Side-chain swaps in a minibinder against elongation factor Tu

The target is elongation factor Tu from Lachnospiraceae.

Target sequence: MFHLFSKKKKTGEPFLFRIEDTFAMKNGDCVLAGEVTQGSIHVEDEVQYLDAKGNEIRKVRIGGIEYGREGLRETAALNPGGTYGSHYGILIKGHSKEEFEIDGSLRA

Starting binder sequence: MKIESEFEFMGIKFDVTIFQLDDTFFVFVKPKGGDTSVSEEKFEKALEEIVKEKPLPENILKALKEYDIDLELNLKRNLPIYKVILKEYEKKNQ

In silico complex, binder last:
């Protein structure tokens, strides 16, 4: 009998990230610039991309998280009071900037 | 890999940083320290001139060449980042 570990909560706010801009990288990947409005996400996590109308389009994987000049992070989360607030650049490998809409979102 | 340096151009002192993640390179240029006296318009113009003139430290120029880093493509993200810096600065000084 396997056991579910009742001590460990299955909780956490849903992750929401609003896309404010998109940028191409030289190799064809893209960086989504935007703001975490809720929750947190880690590098290598899978998220749902929603277009600007809120339609679920596809799942994508977080390939990297950039917090401005402070550099790469393992997590993008609400960060009030931070140098760049809760704004991050999210690298999506294997997808071009044209696949993402400004005012779209990433949700997990 | 991470390379940090600084330079002065158009009367502005800048920080410049290169980060590498796998085969992706991120380049950031920002007015040094917490200097928010540089307007968005002046910063945008400075970025355009930096792409043209490349008034960058030798270690940065060597890295751009060695790793074939597209400076112009990278600096396109720098203006939105600066807008966030200015917005966050205003919040802290209200």
């Amino acid at each position: 009998m396997f056991h579910l570990f009742s001590k460990k909560k299955k909780t956490g706010e849903p992750f929401l990230f609003r896309i404010e801009d998109t940028f191409a990288m030289k190799n064809g990947d893209c960086v989504l610039a935007g703001e975490v409005t809720q929750g947190s996400i880690h590098v290598e996590d899978e998220v749902q991309y929603l277009d600007a109308k809120g339609n679920e389009i596809r799942k994508v994987r977080i390939g990297g998280i950039e917090y401005g000049r402070e550099g790469l992070r393992e997590t993008a989360a609400l960060n009030p009071g931070g140098t760049y607030g809760s704004h991050y650049g999210i690298l999506i490998k294997g997808h071009s900037k044209e696949e993402f809409e400004i005012d779209g979102s990433l949700r997990a | 890999m991470k390379i940090e340096s600084e330079f002065e151009f158009m009367g502005i002192k800048f920080d410049v940083t290169i980060f590498q993640l796998d085969d992706t390179f991120f380049v950031f240029v920002k007015p040094k320290g917490g200097d928010t006296s540089v307007s968005e318009e002046k910063f945008e113009k400075a970025l355009e001139e930096i792409v043209k003139e490349k008034p960058l430290p030798e270690n940065i120029l060597k890295a751009l060449k060695e790793y074939d880093i597209d400076l112009e493509l990278n600096l396109k993200r720098n203006l939105p980042i600066y807008k966030v810096i200015l917005k966050e600065y205003e919040k802290k000084n209200q």

Every structure and binding outcome here comes from computation rather than experiment.

Problem: If the starting design acquires I81F, which way does predicted binding move?

Solution: Sharply upward. Ile81, on the binder's third helix, rests against the target's Gly68 and Tyr84. Phenylalanine keeps both and adds Glu66, Tyr67 and Tyr88, so its broad ring probably covers a surface that isoleucine only partly fills. This variant becomes the running best.

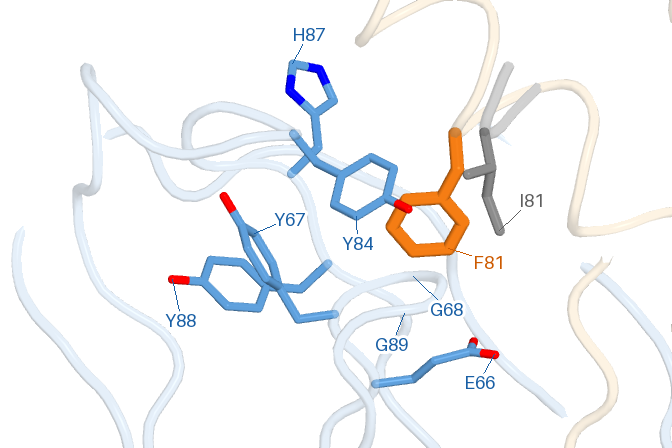
I81F near target Glu66, Tyr67, Gly68, Tyr84 and Tyr88, with the old side chain gray, the new one orange and target residues blue. The close-ups each come from a single predicted structure, whose polar contacts are dashed; the text goes by what most predictions agree on, which may be fewer bonds.

Problem: Identify the impact of F28L on predicted binding strength.

Solution: It falls steeply. Phe28, on the binder's third strand, spans the target's Glu66, Gly68 and Arg69, whereas leucine reaches only Arg69. The shorter side chain apparently leaves this stretch poorly covered, and Phe28 stays.

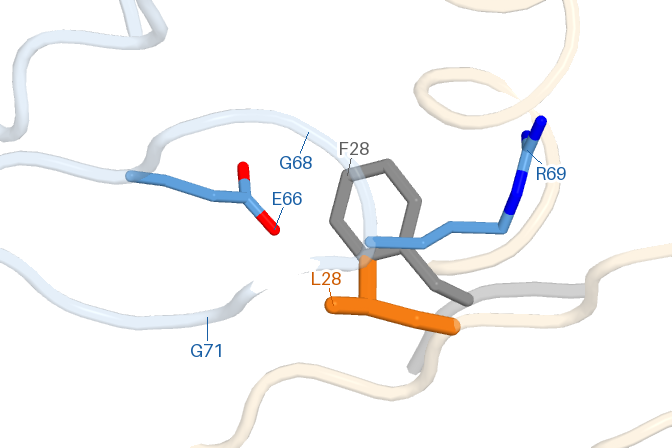
F28L beside target Glu66, Gly68 and Arg69.

Problem: True or false: D15E is expected to cost the binder some binding.

Solution: False; predicted binding is retained. On the binder's second strand, either acid lies against the target's Arg69 and forms a salt bridge with it. The extra length brings no evident benefit, so Asp15 stays.

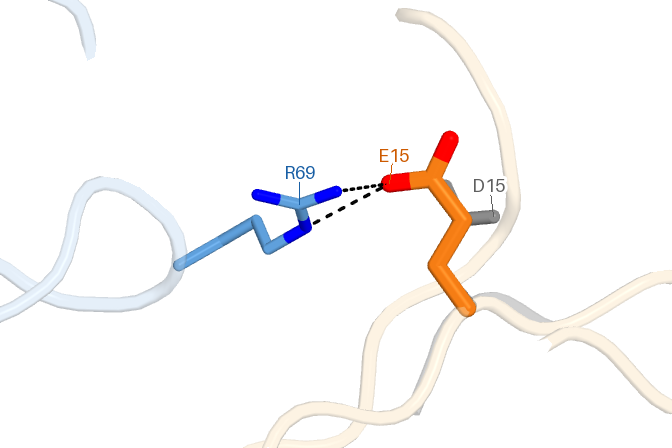
D15E beside target Arg69.

Problem: T17E+K76I: keep or toss, binding-wise?

Solution: Toss; predicted binding is much worse. Beforehand, Thr17 on the binder's second strand grazes target Arg69, and Lys76 on its third helix leans on target Phe23. The variant cannot be placed reliably on the target, so there are no new contacts to explain the loss, and neither swap can be singled out.

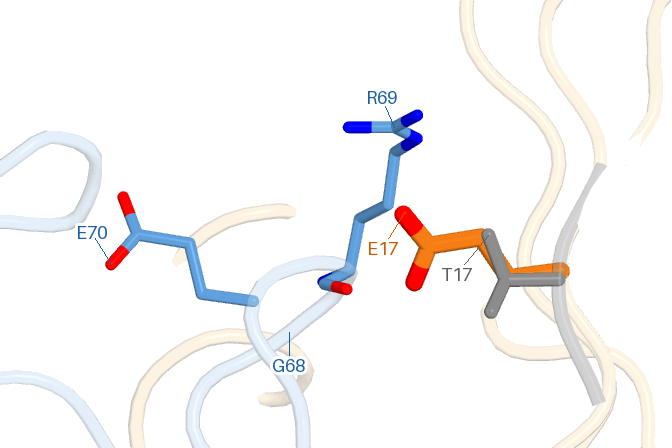
T17E, overlaid on the running best's pose, near target Gly68, Arg69 and Glu70.

Problem: Would F81S be a gain or a loss for modelled binding?

Solution: A large loss. The binder's Phe81 meets target Glu66, Tyr67, Gly68, Tyr84 and Tyr88, while serine only brushes Tyr84. This supports the idea that the site rewards a large nonpolar surface, and Phe81 stays.

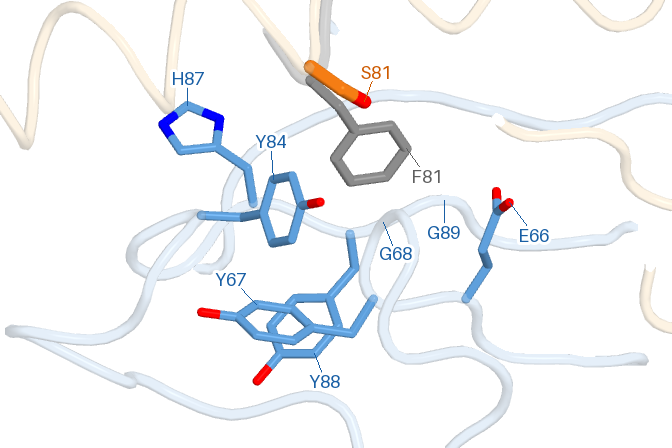
F81S among target Glu66, Tyr67, Gly68, Tyr84 and Tyr88.

Problem: Suppose the running best acquires D15V+F19E. Where does predicted binding go?

Solution: Probably nowhere; it stays flat. Both swaps lie on the binder's second strand. Val15 gives up the salt bridge to target Arg69. Phe19 touches target Arg69, Gly71 and Leu72, while Glu19 keeps only Leu72 but hydrogen-bonds to its backbone. Either the lost contacts matter little or new ones offset them. Neither swap is carried forward.

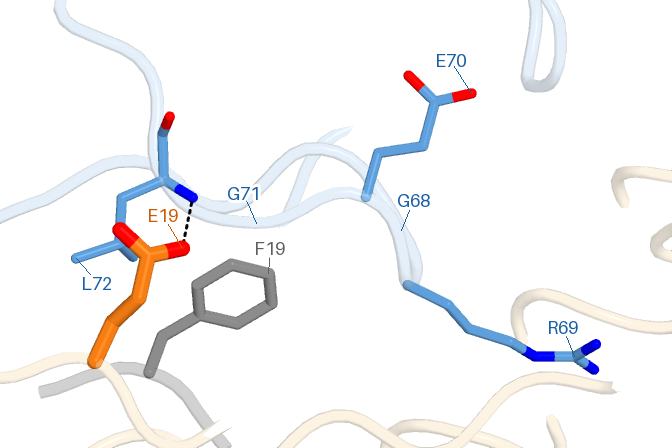
F19E beside target Arg69, Gly71 and Leu72.

Problem: What does P80Y do to computed binding strength?

Solution: It increases greatly. Pro80, on the binder's third helix, touches only target Phe23. Tyrosine keeps that contact, extends to the target's Glu20, Ala33 and His87, and hydrogen-bonds to Glu20 and the Gly34 backbone. The ring seems to occupy unused surface, and removing a proline may also ease the helix. This variant becomes the running best.

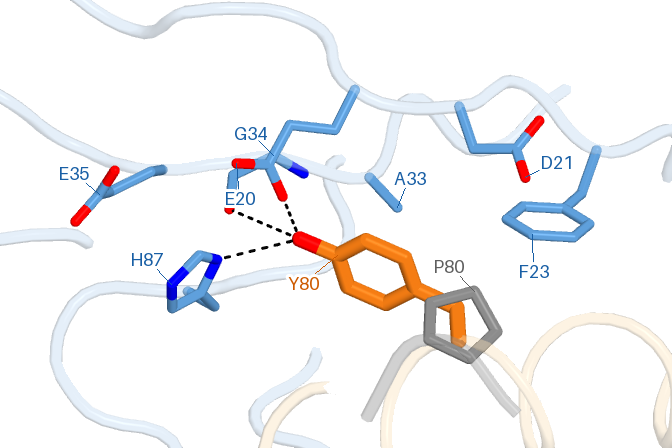
P80Y among target Glu20, Phe23, Ala33, Gly34 and His87.

Problem: True or false: F19E+Y89H would weaken predicted binding.

Solution: False; it holds about level. Binder position 19 loses the target's Arg69, Glu70 and Gly71 but keeps Leu72. Position 89, on the binder's third helix, makes no lasting target contact as tyrosine or histidine. The Phe19 ring again looks dispensable, though the running best is unchanged.

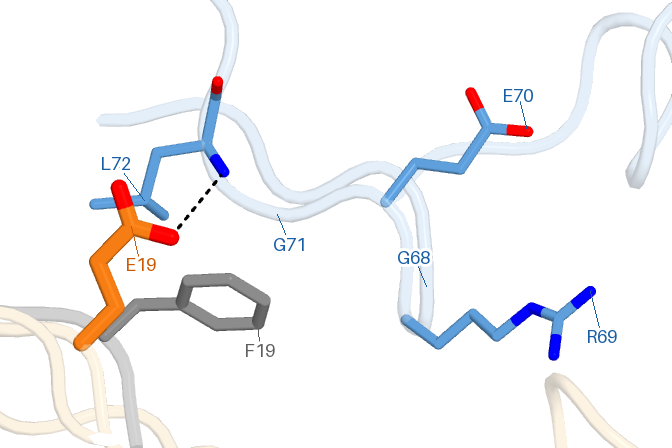
F19E along the target stretch from Gly68 to Leu72.

Problem: Judged on binding, is L73Y one to keep or to toss?

Solution: Toss; modelled binding worsens greatly. Leu73, on the binder's third helix, sits against target Ala24 and Met25. Tyrosine keeps Met25 but trades Ala24 for Phe23 and Val31. Meanwhile, the binder's Asp23 and Thr24 lose their links to target Lys93, and Thr24 leaves target Leu91. The larger ring may pry this edge of the interface apart.

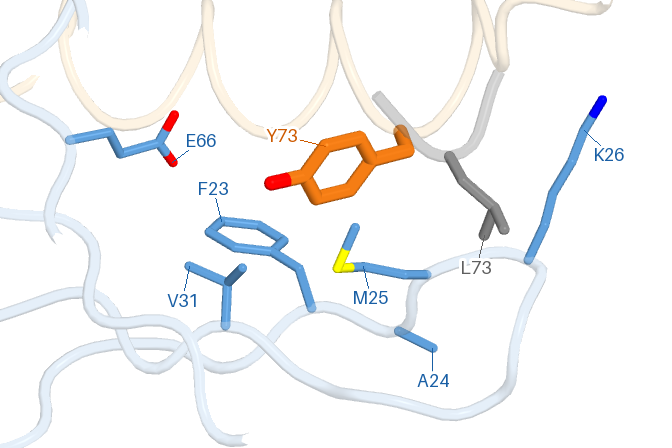
L73Y near target Phe23, Ala24, Met25 and Val31.

Problem: Is K30F+I85Q a gain or a loss for predicted binding?

Solution: A gain. Lys30, on the binder's third strand, lies against target Arg69, and phenylalanine covers Gly68 as well. On the binder's third helix, Gln85 touches target Thr83 and Tyr84 just as isoleucine does. Replacing a positive charge beside arginine with a ring plausibly helps, but neither swap is tested alone. Both enter the running best.

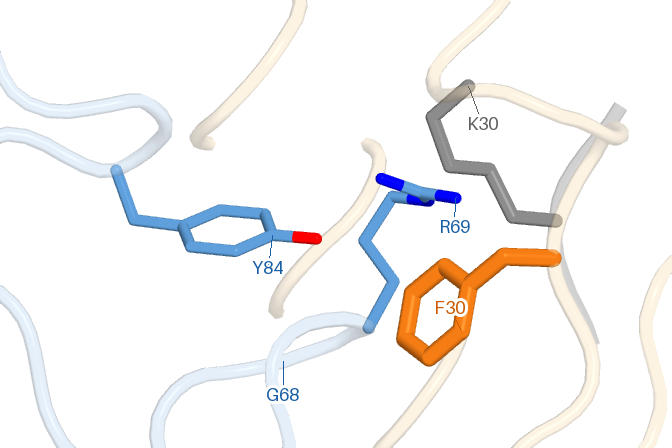
K30F beside target Gly68, Arg69 and Tyr84.

Problem: If the running best takes on F30E+F81N, in which direction is binding expected to move?

Solution: Downward, most likely. The binder's Glu30 loses target Gly68 but gains a salt bridge to Arg69 and a hydrogen bond to Tyr84. Its Asn81 retains only target Tyr84 from the broad patch under Phe81. The new polar bonds seem unable to repay the loss of both rings, and neither swap is kept.

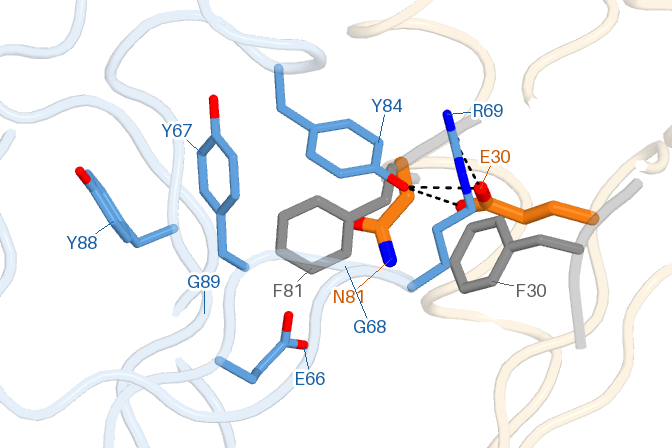
F30E+F81N among target Glu66, Gly68, Arg69, Tyr84 and Tyr88.

Problem: Identify the effect of D23L on modelled binding strength.

Solution: It is essentially unaffected. Asp23, in a binder loop, pairs with target Lys93 but sits near the like-charged target Asp29. Leucine sheds both interactions and only skims target Asn27, while the binder's Asp22 takes over the salt bridge. These changes may cancel, and Asp23 stays.

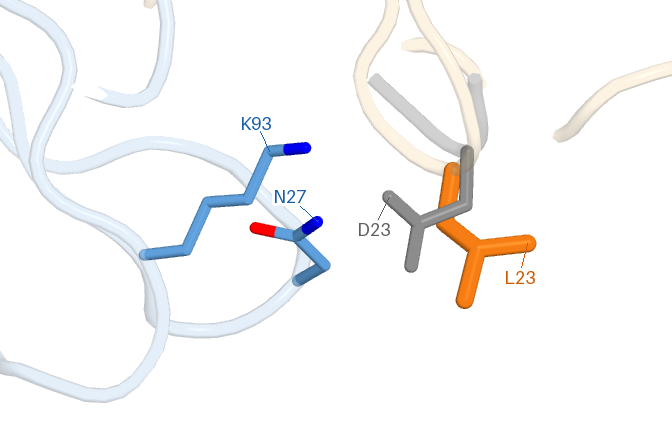
D23L near target Asn27 and Lys93.

Problem: True or false: F81N+Q85M costs the binder some of its predicted binding.

Solution: True; it weakens. The binder's Asn81 holds on to target Gly68 and Tyr84 but drops Glu66, Tyr67, Tyr88 and Gly89. Its Met85 meets target Thr83 and Tyr84, as glutamine does. The missing ring is the likelier cause, although this pair cannot prove it. The running best stands.

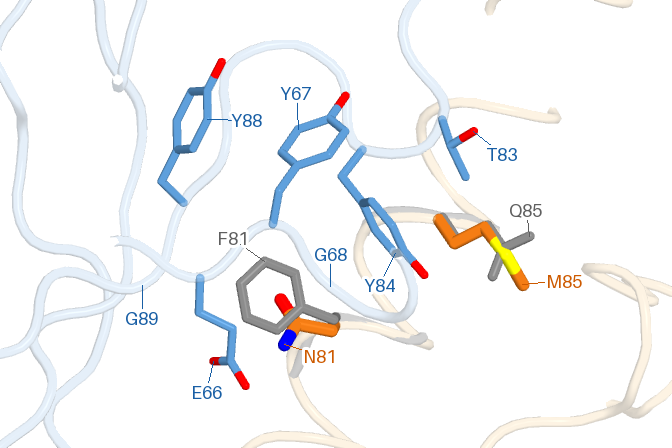
F81N+Q85M near target Glu66, Gly68, Thr83, Tyr84 and Tyr88.

Problem: V84I: keep or toss, as far as binding goes?

Solution: Either, since predicted binding hardly changes. Both side chains, on the binder's third helix, rest against the target's Tyr84 and His87. The extra carbon seems to fit without finding a new partner, and the running best keeps Val84.

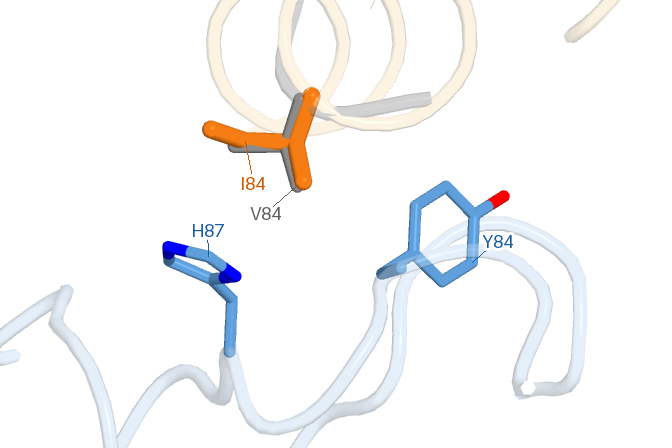
V84I beside target Tyr84 and His87.

Problem: Would T24I+F28R be a gain or a loss for computed binding?

Solution: Neither one. On the binder's third strand, Ile24 stays against target Leu91 but loses threonine's hydrogen bond to Lys93. The binder's Phe28 by now touches only target Gly71, and arginine adds target Arg69. Arginine may have the reach that leucine lacks here, or the binder's Phe30 may have made position 28 less critical. Neither swap is adopted.

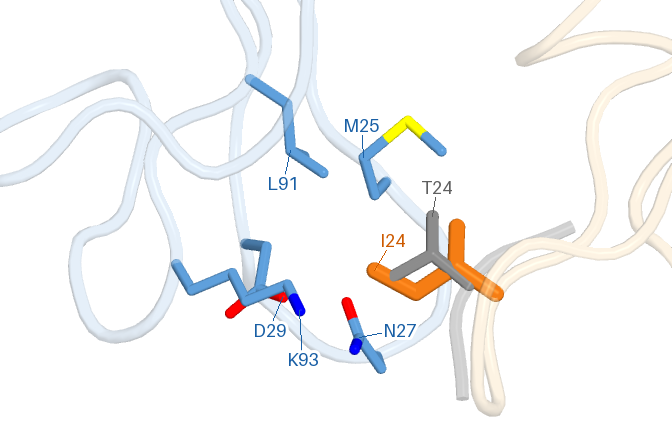
T24I near target Met25, Leu91 and Lys93.

Problem: Imagine the running best with Y80F. Which way does predicted binding shift?

Solution: It stays about flat. Without its hydroxyl, binder residue 80 loses the hydrogen bonds to target Glu20 and Gly34, yet the ring remains on Phe23 and Ala33 and touches Glu20 and Asp21. The advantage over proline therefore seems not to depend on those bonds. Tyr80 stays.

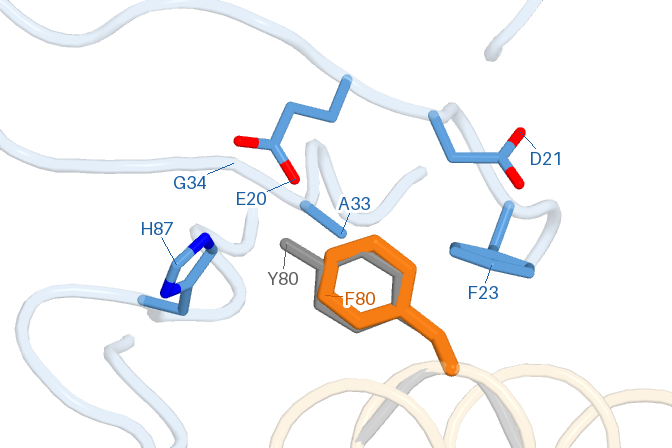
Y80F among target Glu20, Asp21, Phe23, Ala33 and Gly34.

Problem: How does K92H affect the expected strength of binding?

Solution: It makes little difference. Lys92, late in the binder's third helix, touches target Gly81 and hydrogen-bonds to its backbone. Histidine bonds to the backbone of target Pro80 instead, apparently an even exchange. Lys92 stays.

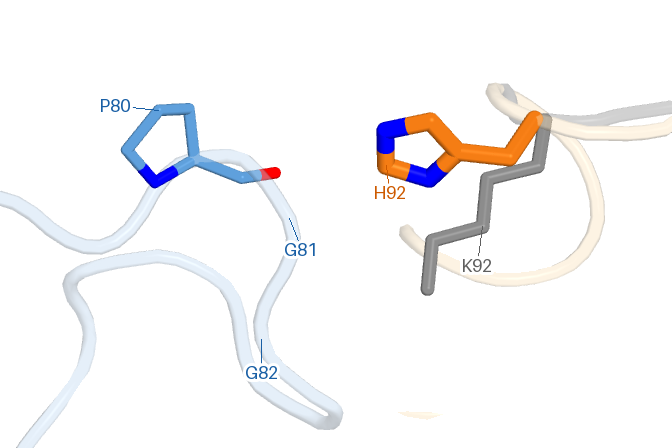
K92H beside target Pro80, Gly81 and Gly82.

The best design overall carries K30F+P80Y+I81F+I85Q. Its interface is modelled with confidence, and its predicted binding is far better than that of the starting design.

Final binder sequence: MKIESEFEFMGIKFDVTIFQLDDTFFVFVFPKGGDTSVSEEKFEKALEEIVKEKPLPENILKALKEYDIDLELNLKRNLYFYKVQLKEYEKKNQ

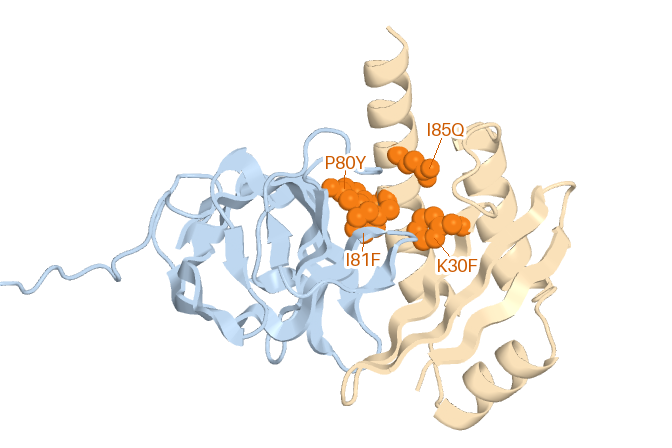
The whole final complex, with the target pale blue, the binder pale orange and the side chains that differ from the start as orange spheres.

Above all, the predictions favor two aromatic rings on the binder's third helix. Position 81 does best with phenylalanine spread across target Glu66, Tyr67, Gly68, Tyr84 and Tyr88, and position 80 accepts tyrosine or phenylalanine over target Phe23 and Ala33. They also favor large side chains at binder positions 28 and 30, facing the target stretch from Gly68 to Gly71, although the gain with Phe30 is seen only alongside Gln85. The binder's Arg77 forms a salt bridge with target Glu66, but its importance is untested.

Binder positions 15, 19, 23, 24, 84, 89 and 92 tolerate the swaps tried, and individual polar bonds there appear to be replaceable. The predictions argue against a small polar residue at binder position 81, leucine at 28, the T17E+K76I pair, and tyrosine at 73, where the more compact leucine seems better suited to the target's Ala24 and Met25.